Biochemist: The target is a dienelactone hydrolase domain-containing protein from unclassified Rhodospirillaceae: MTFMLQHIEVDHGKFILAKISITAVADSPTAIILPGKPVEDGSVTSLAEMLIDHGFACCLPSTKVEVQEAKKHPSRNINRPNNSWELNELDQAMRFIRSTPGSNGKVAVIGFGHGGQQAYLAACRLKPDAAIIYHGTHIDDFLEEGRHIDCETVFHLGNDDPYMTDEADRKIHAALIGKFNIAIYKYHAGDAFTNEDDPVNYVREAALLAHTRTLDVLCKLK

The starting minibinder has 65 residues: MKIIESPFTAYKSQDFQLAFFHIAFLKNKGKSNEEIKKIIRKRWRKKLSEDDIELLMKLVDEALN

The two are predicted to dock like this:
């Protein structure tokens, strides 16, 4: 996978850093993938690889540390970005991406854990073309805003996720049930069930099914 | 994961960054350097200075090999 570093202006003289994949497919949708933690995470990289193989561009947040390492070692890659974007910065990234050469103007926001919360809030406030939430944290704190969701939105939740109590699950279903554009999928798995670098929590069958359902939604943006 | 940066990102406009991304996209499509130069000149001539366009022409030959 090859990404190009971009400096996206968010205010006069202020920039956020993004990595945008270089695709050979014209008129491609772009998926913004928001990580959940600063640690190395196989969920983000395996999903990005799958989406690129299926004709999508991917956009990942980048950091100053990653840029400095790339400059010191131009032949060496740094693959483990930390999500540091504020929601207004995510909005600016979405606007920039719609104009990127090779884009069809469609943008999906996908997130894991805390990045899942960001993806949910983007669906409520920023009008992405699709939103995908993998075990997002503290979503039950923002459920009233779910009435503003207009795009196709999918939740992938683990039954054994310690942050998804029976009460949180019930509140999420009660708030979002009946909206035709929202799908909530449950899996016999915990949080991080898509992380191939975590053999304790990785559940291959659940990860494959979740990614297939994600791909079904995103393919409609082509 | 391989990360590429434009050699001038800190000193050039967002239009220049997009033009360099456009070069990378066209190379990945398998366009020849001569085809890329024609496309980039036509697409970006109204948004970038002549000096920036000539720098991009050099980058078509020298970058992303």
């Amino acid at each position: 996978m090859t990404f190009m570093l971009q400096h996206i202006e968010v205010d006069h003289g202020k920039f956020i850093l993004a990595k945008i994949s270089i695709t050979a497919v014209a008129d491609s949708p772009t998926a913004i993938i928001l990580p959940g933690k600063p640690v190395e995470d196989g969920s983000v990289t395996s999903l990005a690889e799958m989406l690129i193989d299926h004709g999508f561009a991917c956009c990942l947040p980048s950091t100053k540390v990653e840029v400095q390492e790339a400059k010191k070692h131009p032949s060496r890659n740094i693959n483990r970005p930390n999500n540091s974007w504020e929601l207004n910065e995510l909005d600016q990234a979405m606007r920039f991406i719609r104009s990127t050469p090779g884009s069809n103007g469609k943008v999906a926001v996908i997130g894991f854990g805390h990045g899942g919360q960001q993806a949910y809030l983007a669906a409520c406030r920023l009008k992405p073309d699709a939103a995908i939430i993998y075990h997002g944290t503290h979503i039950d704190d923002f459920l009233e805003e779910g009435r503003h969701i207009d795009c196709e939105t999918v939740f992938h939740l683990g039954n054994d996720d310690p942050y998804m109590t029976d009460e949180a699950d019930r509140k999420i279903h009660a708030a979002l049930i009946g909206k035709f554009n929202i799908a909530i999928y449950k899996y016999h798995a915990g949080d991080a069930f898509t992380n191939e670098d975590d053999p304790v929590n990785y559940v291959r069958e659940a990860a494959l099914l979740a990614h297939t359902r994600t791909l079904d939604v995103l393919c409609k943006l082509k | 994961m391989k990360i590429i940066e434009s050699p001038f990102t800190a000193y050039k406009s967002q239009d220049f960054q997009l033009a360099f991304f456009h070069i990378a996209f066209l190379k990945n499509k398998g366009k020849s350097n001569e085809e890329i130069k024609k496309i980039i000149r036509k697409r970006w001539r109204k948004k970038l200075s002549e000096d920036d366009i000539e720098l991009l022409m050099k980058l078509v030959d020298e970058a992303l090999n």

Where do they meet?

Structural biologist: The binder's first strand pairs with the target strand carrying Phe3 and Leu5. Its first helix covers a largely nonpolar surface formed by target Met4, Ile20, Ile22, Phe96, Thr100 and Pro101. All structures and outcomes here come from computed predictions, not measurements.

Biochemist: The first trial is K12L/L18H. What happens?

Structural biologist: It is predicted to improve binding and becomes the working design. In the binder's loop, Lys12 has no stable partner, whereas Leu12 meets target His7 and Phe15. In the helix, His18 keeps leucine's contact with target Phe96, adds Ser99, Thr100 and Pro101, and hydrogen-bonds to the backbone of Phe96 and Ser99. A polar ring plausibly suits this helix end, though either mutation could be responsible.

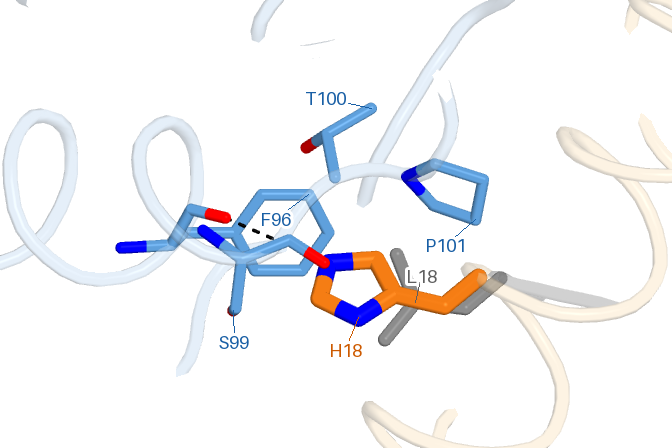
L18H beside target Phe96, Ser99, Thr100 and Pro101, with the old side chain gray, the new orange and target residues blue. Dashes in these pictures mark polar contacts in a single prediction; a bond that most other predictions lack is treated as absent in the text.

Biochemist: What about F21V/A24L, both in the helix?

Structural biologist: Binding is far less likely, by the model. Binder Phe21 normally spans target Met4, Ile20, Ser21, Ile22 and Thr100, while binder Ala24 touches Ile22. The variant cannot be placed reliably, so its contacts are unknown.

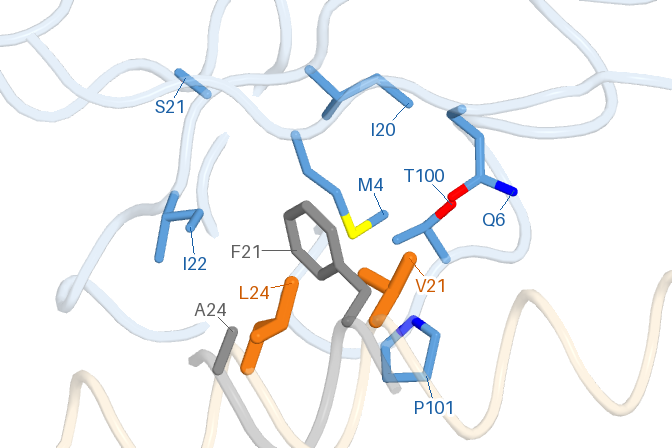
F21V/A24L with target Met4, Ile20, Ile22 and Thr100.

Biochemist: And S6L/Q14A?

Structural biologist: This pair is predicted to improve binding and is carried forward. Neither serine nor leucine makes a lasting contact at loop position 6, and binder Ala14 touches target Phe96 as glutamine does. A small side chain may fit better there, but the contacts don't explain the gain.

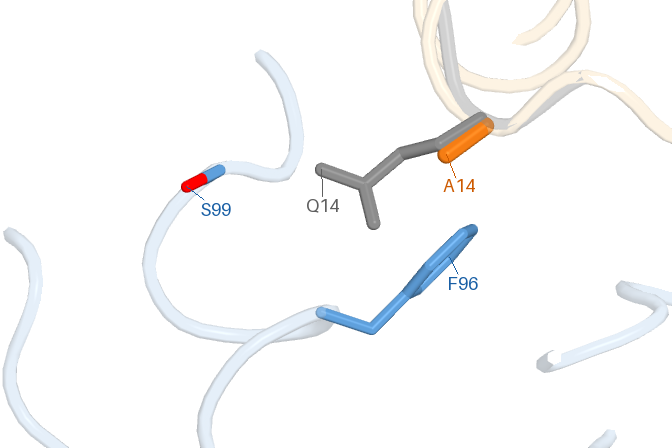
Q14A beside target Phe96 and Ser99.

Biochemist: How does F8K/F20Y fare?

Structural biologist: The model rates it more likely to bind, so both mutations join the working design. Loop position 8 has no regular partner either way, and binder Tyr20 rests on target Met4 like the phenylalanine it replaces. Binder Lys2 and Leu6 pick up target Thr2 and His7, respectively, while binder Glu5 loses a salt bridge to target Lys71. The cause remains unclear.

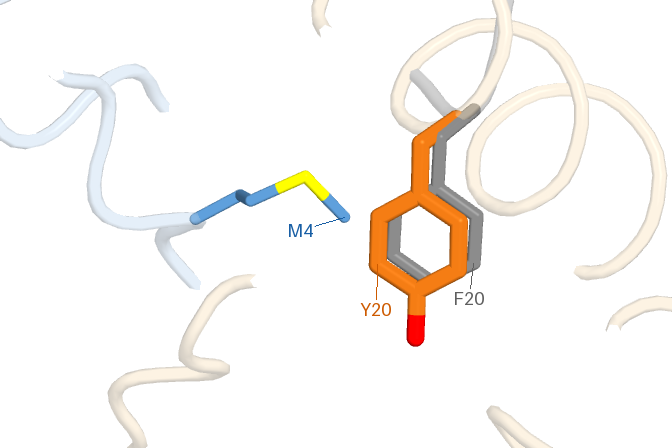
F20Y beside target Met4.

Biochemist: What does L12A/H18L do?

Structural biologist: It is predicted to impair binding severely. Binder Ala12 loses leucine's contacts with target His7, Phe15, His73 and Arg76. Binder Leu18 still touches target Phe96, but its side chain cannot hydrogen-bond to the backbone there. Either loss could matter.

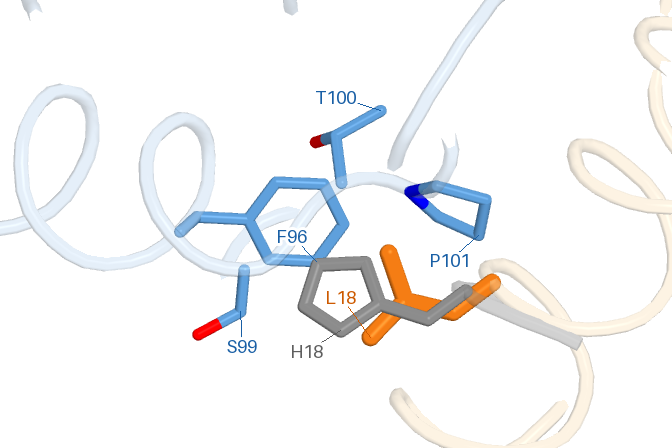
H18L with target Phe96, Ser99, Thr100 and Pro101.

Biochemist: And H22Q/N28I, further along the helix?

Structural biologist: That variant is less likely to bind, by the model. Binder Gln22 retains histidine's contact with target Pro101. Binder Ile28 keeps target Ile22 and adds target Ala24, which binder Phe25 loses. This exchange offers no clear explanation.

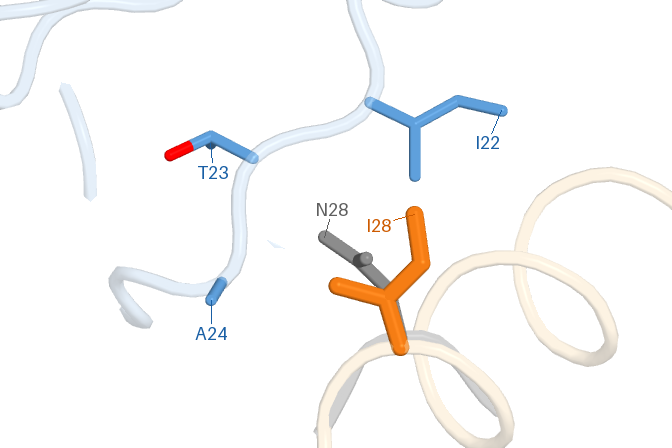
N28I near target Ile22, Thr23 and Ala24.

Biochemist: What comes of A10Y/F21V?

Structural biologist: Predicted binding is greatly impaired. In the binder's loop, Ala10 grazes target His73, and Tyr10 finds no stable partner. Binder Val21 keeps target Met4, Ile22 and Thr100 but loses Ile20 and Ser21, suggesting that valine is too short to fill the patch.

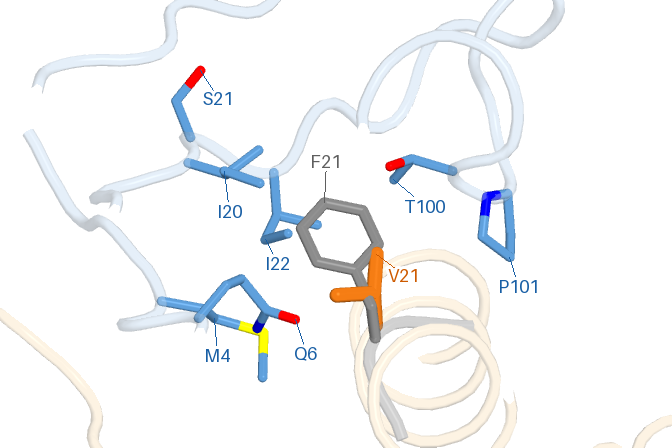
F21V among target Met4, Ile20, Ser21, Ile22 and Thr100.

Biochemist: How about A14V/Y20F?

Structural biologist: The model finds it much less likely to bind. The new side chains keep the old partners, target Phe96 and Met4, although binder Leu6 loses target His7. Branched valine may suit the helix poorly, or the tyrosine hydroxyl may matter; this trial cannot separate them.

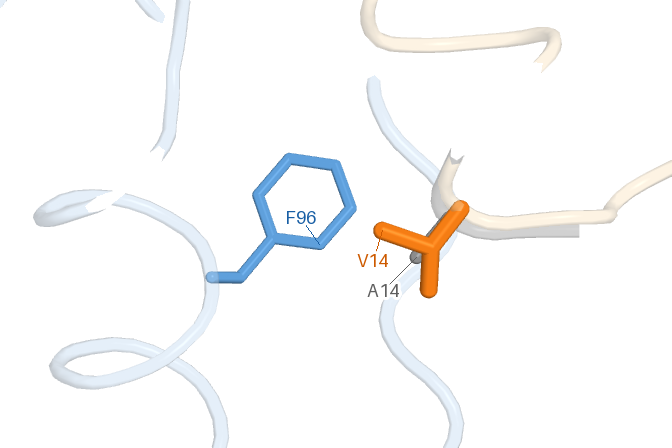
A14V beside target Phe96.

Biochemist: And K2P/F21N?

Structural biologist: It is predicted to impair binding sharply. Proline lacks an amide hydrogen, and in the binder's strand it keeps the backbone bond to target Phe3 but loses that to Met1. Binder Asn21 hydrogen-bonds to target Gln6, yet retains only Ile22 of phenylalanine's partners, probably leaving nonpolar surface uncovered.

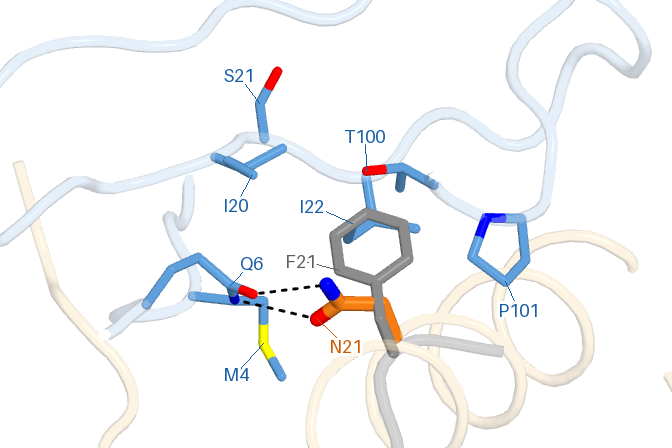
F21N with target Met4, Gln6, Ile20 and Ile22.

Biochemist: What happens with F21R/A24V?

Structural biologist: Binding becomes far less likely, by the model, and the binder shifts. Its Arg21 leaves phenylalanine's patch for the target loop from Thr23 to Ala26, bonding to Thr23's backbone. Binder Val24 loses target Ile22 and only brushes target Ala24. The nonpolar patch probably accommodates a charge poorly.

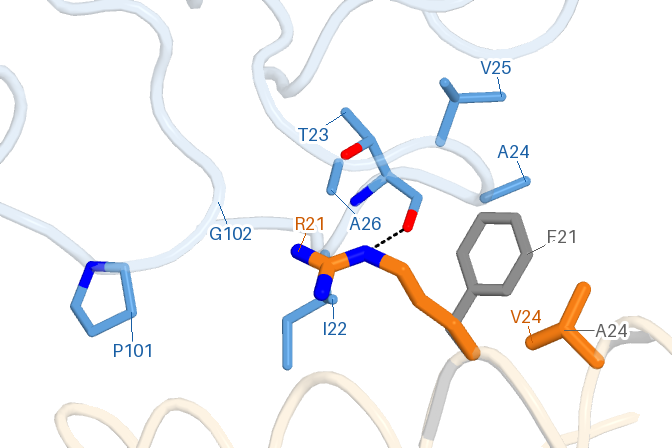
F21R/A24V near target Ile22 through Ala26, with the old binder laid onto the new pose.

Biochemist: And Q17H/A24Y?

Structural biologist: A large impairment of binding is predicted. In the helix, binder His17 keeps glutamine's bond to the target His7 backbone, adds another to its side chain, and reaches target Gln6 and Phe96. Binder Tyr24 touches target Met4 as well as Ile22. These added contacts don't explain the decline.

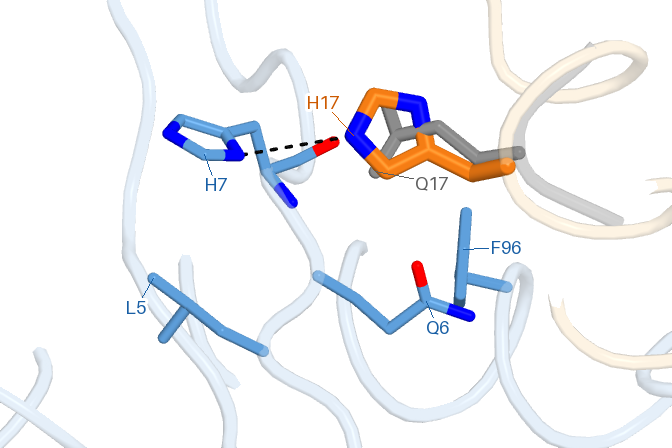
Q17H with target Leu5, Gln6, His7 and Phe96.

Biochemist: What about L6M/A10G in the loop?

Structural biologist: Predicted binding is essentially unchanged, so the working design stays. Binder residue 6 trades target His7 for Met4, and Gly10 gives up alanine's faint touch on target His73. Neither original contact seems essential.

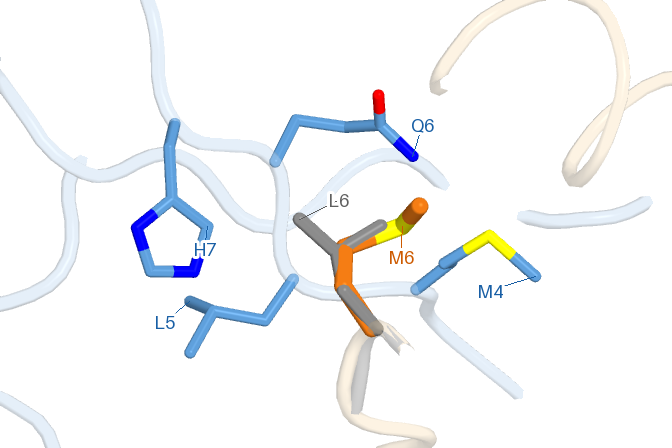
L6M beside target Met4 through His7.

Biochemist: How does E5P/A14L turn out?

Structural biologist: It is much less likely to bind, by the model. Binder Glu5 skims target Leu5 and Glu69, and Pro5 only Leu5. Binder Leu14 still meets target Phe96, while binder Phe21 loses target Ser21. Extra bulk at position 14 may nudge the helix, though proline could also distort the loop.

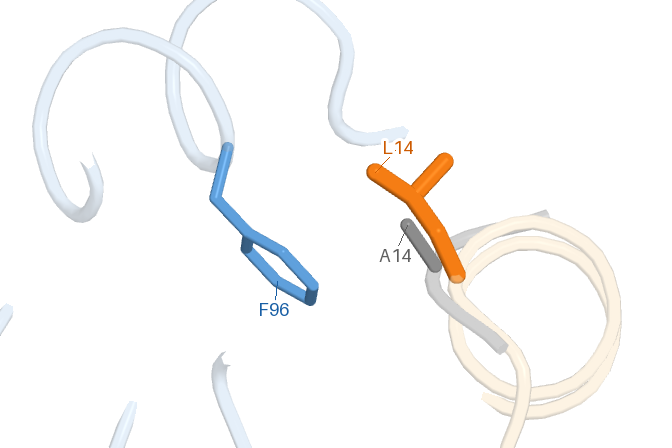
A14L beside target Phe96.

Biochemist: And L6E/F21L?

Structural biologist: The pair is predicted to impair binding strongly. Binder Glu6 adds hydrogen bonds to target His7, which leucine merely touches. Binder Leu21 exchanges target Ser21 and Ile22 for Gln6 and Phe96, so hydrophobicity alone may not replace the flat ring.

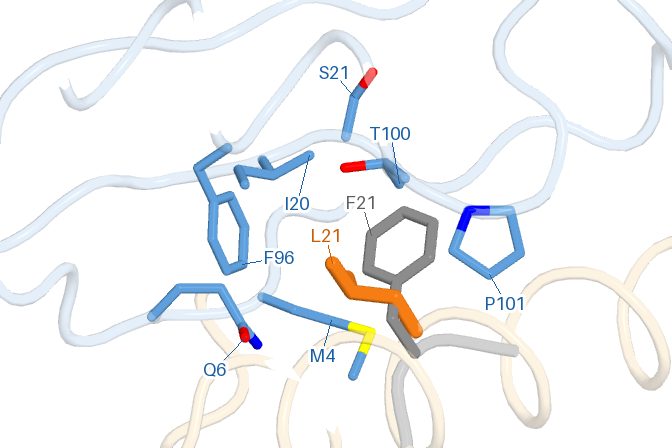
F21L among target Met4, Gln6, Ile20, Phe96 and Thr100.

Biochemist: What of Y20I/F21L?

Structural biologist: By the model, it is far less likely to bind. Binder Ile20 keeps tyrosine's partner, target Met4, but Leu21 makes the same exchange as before, and binder Leu6 and Leu12 both lose target His7. The shared F21L is a plausible cause.

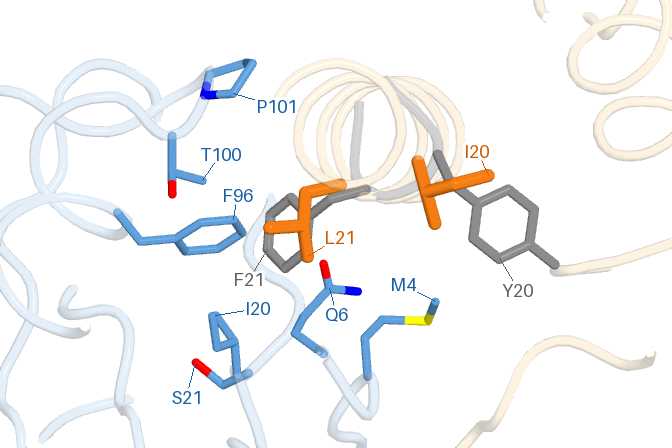
Y20I/F21L with target Met4, Gln6, Ile20 and Phe96.

Biochemist: And Y20S/F21N?

Structural biologist: Predicted binding is heavily impaired, and no trustworthy arrangement emerges. Replacing both rings with small polar groups presumably removes much of the packing around target Met4.

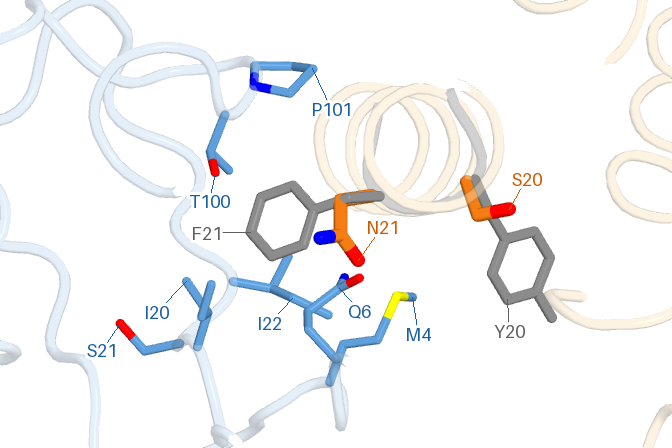
Y20S/F21N laid onto the earlier design's pose, near target Met4, Ile20 and Ile22.

Biochemist: What does Q17N/H18L give?

Structural biologist: It gives a design much less likely to bind, by the model. The binder's shorter Asn17 bonds to the side chain of target His7 instead of its backbone. Binder Leu18 loses the bond to target Phe96's backbone, plus contact with Ser99 and Thr100. Those backbone bonds may help seat the helix.

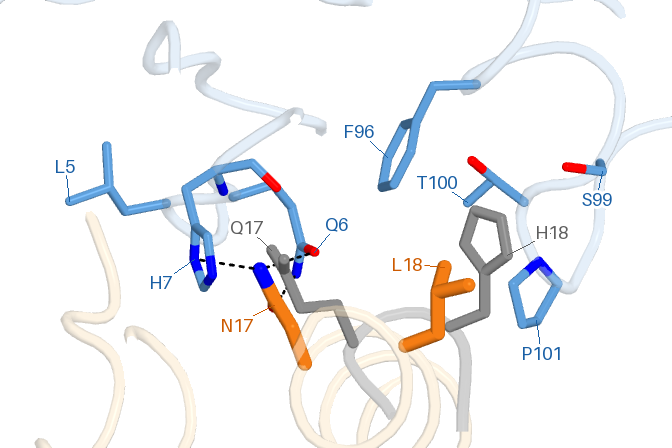
Q17N/H18L with target His7, Phe96, Ser99 and Thr100.

Biochemist: And M1P/K29R?

Structural biologist: The model sees little change in binding, and neither mutation is kept. At the binder's tip, Pro1 lies against target Phe3 as methionine does. In the helix, Lys29's contact with target Ala24 gives way to Arg29's light touch on Ala24 and Ala26. Both positions appear tolerant.

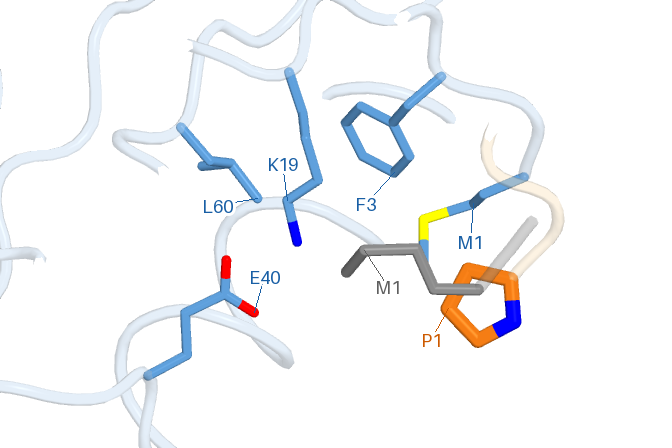
M1P near target Met1, Phe3 and Lys19.

Biochemist: Which design is best overall?

Structural biologist: The one carrying S6L/F8K/K12L/Q14A/L18H/F20Y. Its interface is confidently modelled, and it is predicted to be far more likely to bind than the start: MKIIELPKTAYLSADFQHAYFHIAFLKNKGKSNEEIKKIIRKRWRKKLSEDDIELLMKLVDEALN

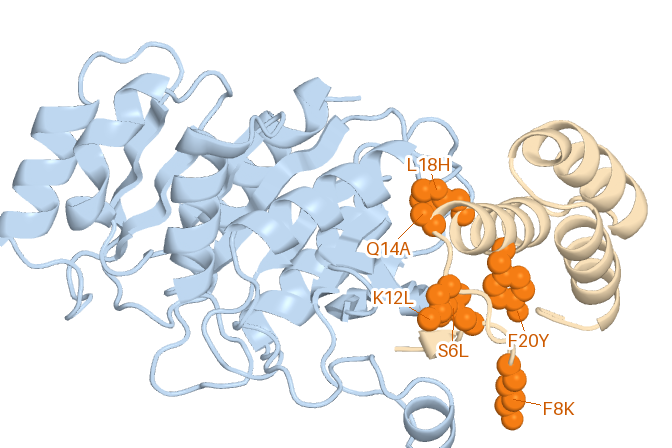
The final complex, with the target pale blue, the binder pale orange and side chains changed from the start as orange spheres.

Biochemist: So what does this target want from a binder?

Structural biologist: The predictions favor a paired strand beside an aromatic helix face. Binder residues 2 and 4 supply backbone hydrogen bonds, Phe21 covers the patch around target Met4, Ile20 and Ile22, and binder Phe25 covers the adjoining loop. Every variant replacing Phe21 fares far worse, although each carries another mutation.

Around that core, they favor binder Gln17 and His18 bonding to the target backbone at His7 and Phe96, and a nonpolar Leu12 reaching target Phe15. Binder Tyr20 lies against target Met4, and small alanines appear to suit binder positions 14 and 24.

They argue against aliphatic, polar or charged replacements at 21, leucine at 18, more bulk at 14 or 24, and proline in the strand. Because mutations come in pairs, each preference is an inference, and extra contacts alone do not ensure better predicted binding.